The site on CutA, a divalent-cation tolerance protein from Thiofilum, posed a mixed chemical problem. Aromatic and aliphatic side chains lay among carboxylates and loop backbone, so a binder had to cover greasy surface without stranding polar groups away from water. Nothing here was measured at the bench: the structures and all effects on binding were computed.

The target sequence was: MTANHLILLTSWPDLTAAQQAAKLFVEQHLAACVKLIPQAQSFYIWDNQLEESTETILIIKTTQQQYQALQETLIRIHPYQVPELIGYPASHGLPAYLAWIEQSTQ

The starting antibody Fv was: VH: EVQLQQSGPELVKPGASVKISCKASGYTFTSYDMNWVKQSPEKSLEWIGEMRPRNGVITYNQNFKAKATLTVDQSSSTAYMQLKSLTSEDSAVYYCARRPAFRGSKLYNASDVWGTGTTVTVSS VL: DIQMTQSPASLSASVGATVTITCRTSENAGDSLAWYQQRQGKSPQLLVYAADNLADGVPSRFSGSGSGTQYSLKINSLQSEDVARYYCQHKYLPIITFGGGTQLEIK

In silico complex, binder last:
Amino acid sequence: MTANHLILLTSWPDLTAAQQAAKLFVEQHLAACVKLIPQAQSFYIWDNQLEESTETILIIKTTQQQYQALQETLIRIHPYQVPELIGYPASHGLPAYLAWIEQSTQ
Amino acid sequence: EVQLQQSGPELVKPGASVKISCKASGYTFTSYDMNWVKQSPEKSLEWIGEMRPRNGVITYNQNFKAKATLTVDQSSSTAYMQLKSLTSEDSAVYYCARRPAFRGSKLYNASDVWGTGTTVTVSS
Amino acid sequence: DIQMTQSPASLSASVGATVTITCRTSENAGDSLAWYQQRQGKSPQLLVYAADNLADGVPSRFSGSGSGTQYSLKINSLQSEDVARYYCQHKYLPIITFGGGTQLEIK
């Protein structure tokens, strides 16, 4: 059973682009809320080498109904060809807050 | 060596179409997005659009959406731009230019290699 | 839409001089600003990315600076091979905009 409310994580290479994306997601009703956490340090292997980069994390609150439209938009605007996008169902939430997420993503 | 080799010059009549090729070599084609840029005779630069070869996603400048069609052939590492309904205002040099699209690149907002350029002349 | 104002449109200076080209954006460009050099008859080449990082192989006499809405390209100790047209570029999801260009000549 898939929860109606989603928390999505995506990482962006710079704060300015992340702010632009957050504004777009909210203005187009693809997300109710986007929180930005700048200055994250990311470590990963690419091309057989340990890489380290500074990224901005976006925490996105949305609904299952908007996920595909959000994903399509993210793929179009994200500077990476394989952007980080991973989601978790909200297992619990304040009912009024969850209703607000639903209302804001219509 | 990284190269973007474009097709040769085109002399065409108003109303015709042309298809410009941009053959990539020396790098992983699907790790970069391909941009197309118009340079007018007055030397102004206008972005036409960006093609992401890995998944076929295209973004157009609205001013070119009715004029240009971007495609790719991954098997030959070649990007294409078709320009239709040509007028004298379409006479220009057209460039392809790649932009790194992989995670961790510091050049994600810049075109680091440009093609050789294709001159299109629309006779009046 | 993002407006880009590049100045001056043309400039002439002696070998050994220091010159500065400016680029103003109508919106905060952050690190999304690049500079290109185009020599006559050639394709553009990247000089500066992310506002202040030199591309590989670019001489250290070139430098980029700026933040927010105002950016500069500086050439110290101007050389005869620096005769070219220079463009700034901004990327604002996913739109790319170029400045009007600056033609640099040697006196």

Binder residues carry HC or LC for the heavy or light chain, numbered sequentially along each chain and not by an antibody scheme. Residues without a prefix belong to CutA.

Trial 1 made HC Y108M and LC L93S in the starting design. The tyrosine, in CDR-H3, had rested on P13, D14 and P79, and the leucine, in CDR-L3, on W12, Q20, A21 and I77. The variant was predicted to be a worse binder and was dropped. Methionine exchanged D14 for Y80, while serine gave up the leucine's packing for a hydrogen bond to the I77 backbone. Either loss of bulk could have been responsible.

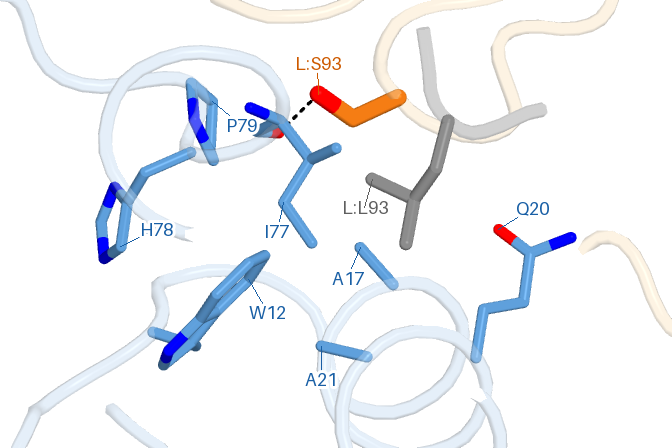
LC L93S is shown with W12, Q20, A21 and I77, with the old side chain gray, the new one orange and target residues blue. Each close-up shows one of several predicted models, with close polar atoms joined by dashes; a bond that most other predictions lack is treated as absent in the text.

Trial 2 combined LC Y92R and LC L93Y, replacing a tyrosine that lay against Q20 and the same leucine. Computed affinity turned out about unchanged, and the starting design remained the current lead. Arginine still met Q20, and the new tyrosine touched A17, I77 and P79, apparently trading one patch of surface for a comparable one.

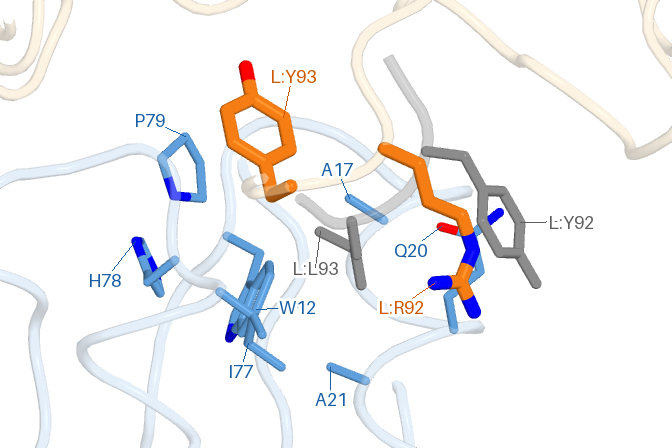
LC Y92R and LC L93Y are shown with A17, Q20, I77 and P79.

Trial 3 introduced HC A110V and HC S111M at CDR-H3 positions that had no persistent contact with CutA. Given these, the antibody was expected to bind better, and it became the current lead. Neither new side chain settled on the target, although HC R52 gained a hydrogen bond to the P79 backbone. The larger residues may have steadied the loop, but their own contacts did not explain the gain.

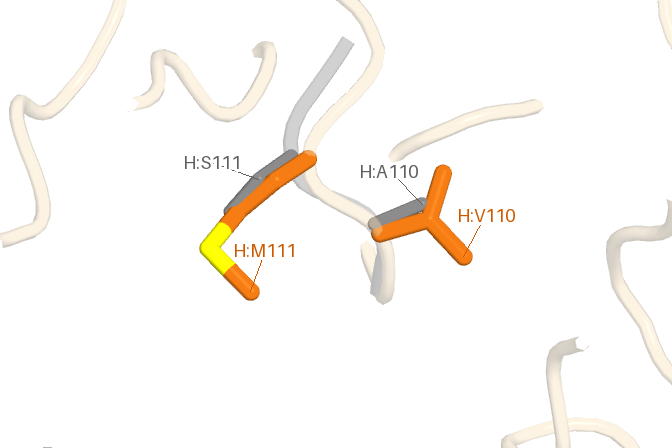
HC A110V and HC S111M are shown, with no target residue near enough to draw.

Trial 4 paired HC R54L with LC L93T. The CDR-H2 arginine had leaned on Q81 and V82, and the leucine on Q20, A21 and I77. The variant was predicted to attach about as firmly and was not kept. HC L54 retained only Q81, while the threonine residue touched A17 and Q20 and hydrogen-bonded to Q20 and the I77 backbone. Those bonds perhaps offset the lost packing.

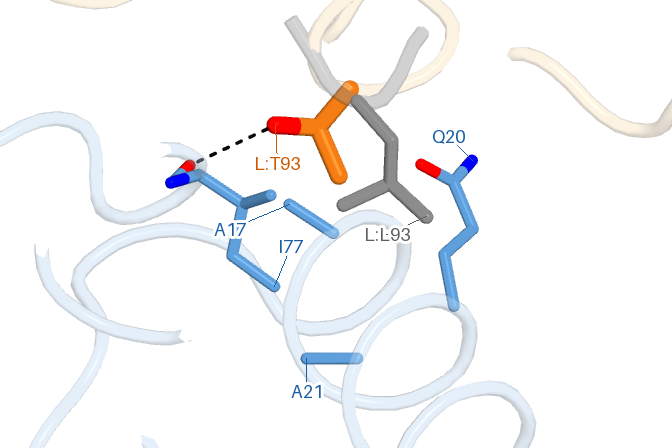
LC L93T is shown with A17, Q20, A21 and I77.

Trial 5 tested HC S31D and HC R103I. The serine had only grazed Q81, whereas the CDR-H3 arginine lay against Y44 and Y80 and formed salt bridges with E55 and E84. The pair impaired modelled binding and was discarded. Aspartate remained peripheral, and isoleucine kept both tyrosines and added W46. The likeliest cost was the salt bridges, which a hydrocarbon side chain could not replace.

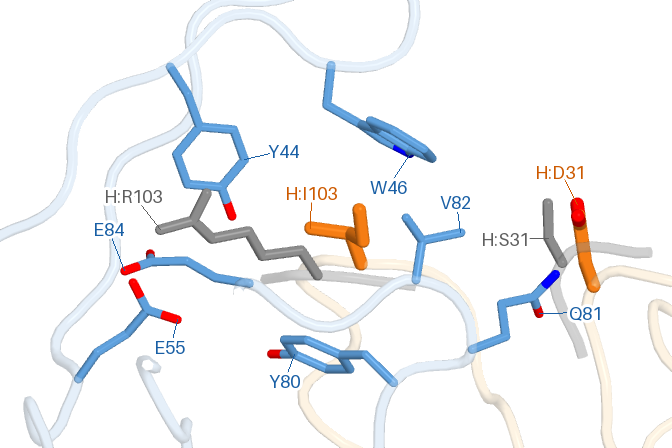
HC R103I and HC S31D are shown with Y44, W46, E55, Y80, Q81 and E84.

Trial 6 brought HC Y108G together with LC A29T. In the current lead, the tyrosine covered P13, D14 and P79 and hydrogen-bonded to the P13 backbone, while the alanine brushed T16. This variant was a worse binder by prediction and was set aside. Threonine still only brushed T16, and glycine made no lasting contact, which pointed to the missing ring.

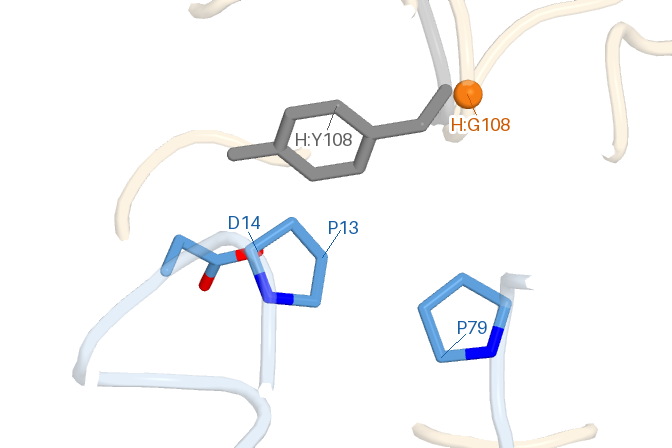
HC Y108G is shown with P13, D14 and P79.

Trial 7 combined HC R103I and HC Y108D, replacing the arginine that paired with the glutamates and the tyrosine that covered the prolines. Predicted affinity turned out far lower, and the current lead stood. Isoleucine again met Y44, W46 and Y80 without salt bridges. Aspartate touched both prolines but sat close to D14, probably adding charge repulsion to the loss of the ring.

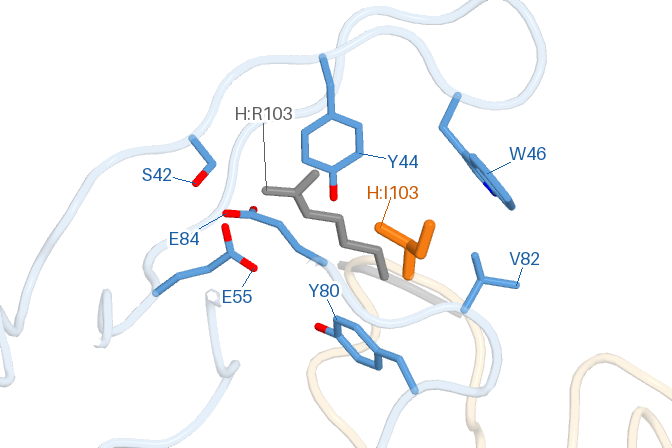
HC R103I is shown with Y44, W46, E55, Y80 and E84.

Trial 8 made HC R52Q and HC A101N. The arginine had hydrogen-bonded to the backbone of H78, P79 and Y80 and rested on Q81, with which the alanine shared a main-chain hydrogen bond. The antibody was expected to bind worse, so neither substitution was kept. Asparagine preserved that bond and packed against Q81, but glutamine bonded only to the I75 backbone. Its shorter, neutral side chain presumably could not serve a run of carbonyls as the guanidinium had.

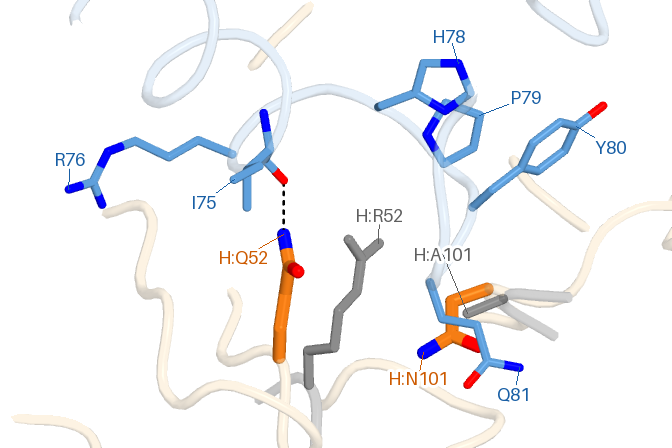
HC R52Q and HC A101N are shown with I75, H78, P79, Y80 and Q81.

Trial 9 introduced HC T30N and LC A29L, where the old residues skimmed Q81 and T16, respectively. Carrying these, the Fv was modelled to attach with roughly equal firmness, and the current lead stayed. HC N30 made a backbone hydrogen bond to Q81, as threonine had in the starting design, and leucine scarcely reached T16. Both side chains seemed too peripheral to matter much.

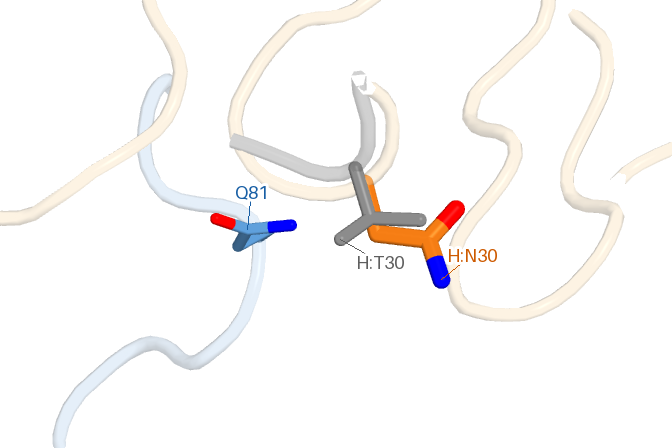
HC T30N is shown with Q81.

Trial 10 tested HC N55D and HC N109L. The first asparagine had lightly touched I75 and Q81, and the second D14. Together the substitutions impaired predicted binding and were dropped. Aspartate only grazed I75, leucine had no stable contact, and HC R52 lost its bond to P79. A new negative charge nearby may have disturbed that arginine, though neither substitution was tested alone.

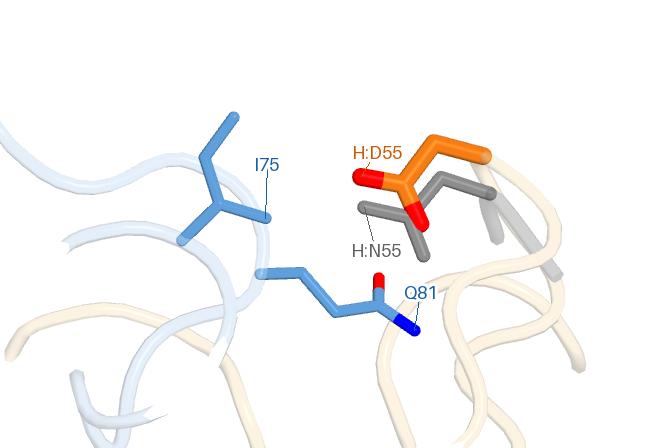
HC N55D is shown with I75 and Q81.

Trial 11 paired HC G104A with HC Y108F. The glycine backbone had hydrogen-bonded to Y44, and the tyrosine had bonded to P13 while covering P13, D14 and P79. The variant was computed to be about as good a binder as the current lead and was not adopted. Both hydrogen bonds disappeared, but alanine met W46 and phenylalanine stayed on P13 and D14, suggesting that the ring mattered more than its hydroxyl.

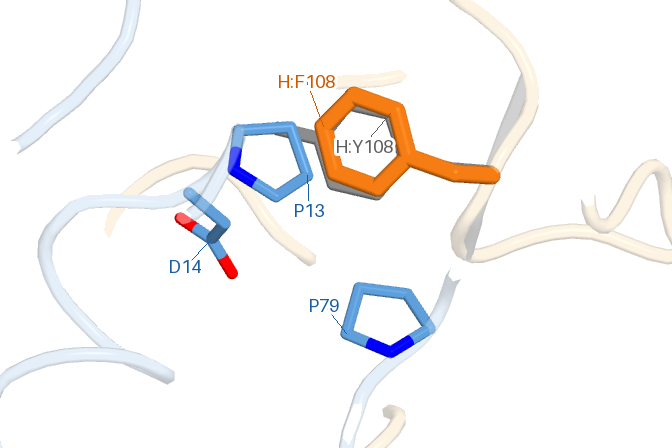
HC Y108F is shown with P13, D14 and P79.

Trial 12 made HC Y32F and HC R103F, replacing a tyrosine at the fringe of Q81 and the arginine that engaged Y44, Y80, E55 and E84. Modelled affinity came out lower, and the pair was discarded. HC F32 stayed marginal, while HC F103 lay against both tyrosines without the salt bridges. Like isoleucine, an aromatic ring appeared unable to make up for the charge.

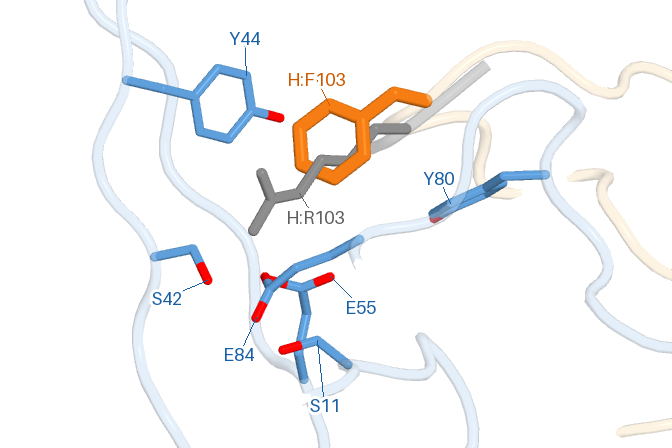
HC R103F is shown with Y44, E55, Y80 and E84.

Trial 13 combined HC Y108F with LC D31L. The tyrosine had covered P13, D14 and P79, and the CDR-L1 aspartate had sat near the like charge of D14. The antibody was expected to bind much as before, leaving the current lead in place. Phenylalanine kept the ring's packing, and leucine grazed D14 and T16. Any relief of repulsion may have been offset elsewhere, as HC F102 left W46 and LC L93 left I77.

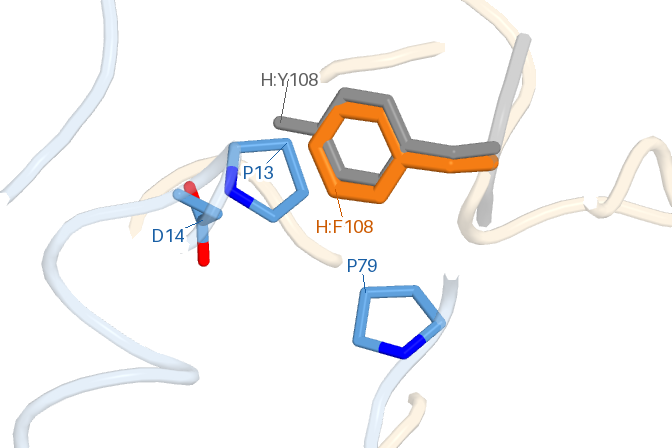
HC Y108F is shown beside P13, D14 and P79.

Trial 14 introduced HC R54N and LC D31K, changing the arginine on Q81 and V82 and the aspartate near D14. This Fv was predicted to attach more firmly and became the current lead. Asparagine kept only Q81, and lysine formed no persistent contact. Reversing the charge near D14 may have helped at a distance, where a neutral leucine had brought no net gain, but the asparagine could also have contributed.

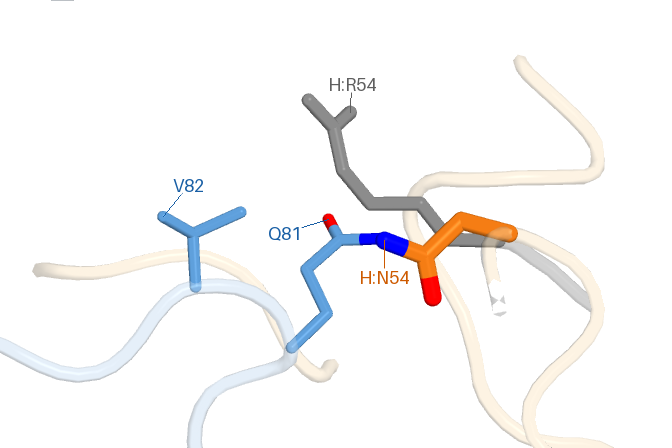
HC R54N is shown with Q81 and V82.

Trial 15 tested HC Y108W and LC P94A. The tyrosine still lay on P13, D14 and P79, and the proline against I77. The pair improved predicted binding and was carried forward. Tryptophan lost the hydrogen bond to P13 but extended the packing to A17, while alanine only brushed R76 and I77, and HC N109 lost a hydrogen bond to D14. The broader ring was a plausible cause, although removing the proline might also have let CDR-L3 settle differently.

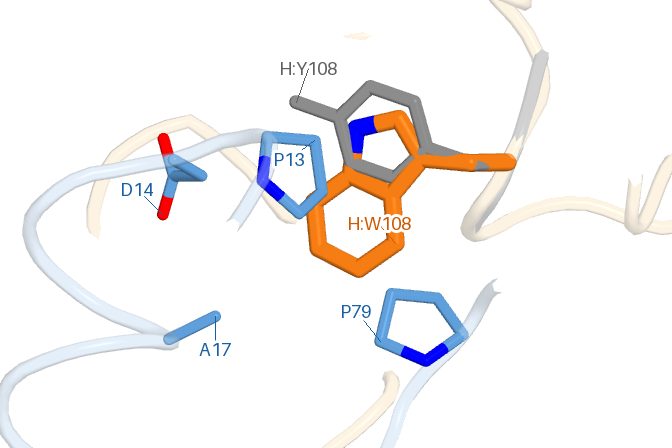
HC Y108W is shown with P13, D14, A17 and P79.

That design was the best overall, carrying HC R54N, HC Y108W, HC A110V, HC S111M, LC D31K and LC P94A. It was predicted to bind far better than the starting Fv, through a confidently modelled interface.

Its sequence was: VH: EVQLQQSGPELVKPGASVKISCKASGYTFTSYDMNWVKQSPEKSLEWIGEMRPNNGVITYNQNFKAKATLTVDQSSSTAYMQLKSLTSEDSAVYYCARRPAFRGSKLWNVMDVWGTGTTVTVSS VL: DIQMTQSPASLSASVGATVTITCRTSENAGKSLAWYQQRQGKSPQLLVYAADNLADGVPSRFSGSGSGTQYSLKINSLQSEDVARYYCQHKYLAIITFGGGTQLEIK

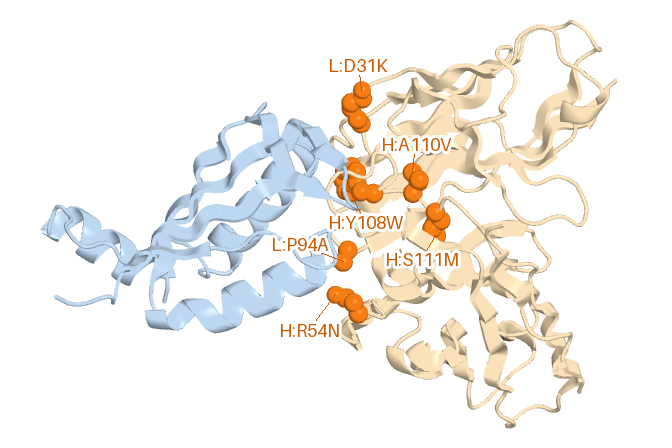
The whole final complex is shown with the target pale blue, the binder pale orange and the side chains that differ from the start as orange spheres.

The predictions favored a binder built around arginine at HC 103, pairing with E55 and E84, arginine at HC 52, bonding to the backbone of I75 and H78 through Y80, and an aromatic ring at HC 108 over P13 and P79, with tryptophan in the best design. HC R99 and HC A101 added hydrogen bonds to the target backbone, and HC F102 covered W46, though HC 99 and HC 102 were never varied. LC Y92 lay on Q20 and LC L93 on the hydrophobic patch of W12, A21, L24 and I77, and both tolerated some change.

Around that core, the predictions favored the larger hydrophobic pair at HC 110 and HC 111, and lysine at LC 31 together with asparagine at HC 54. They disfavored designs that traded the charge at HC 103 for hydrophobic packing, shortened HC 52, combined HC N55D with HC N109L, or removed the ring at HC 108, most of all when an acid there faced D14 and the salt bridges were also gone.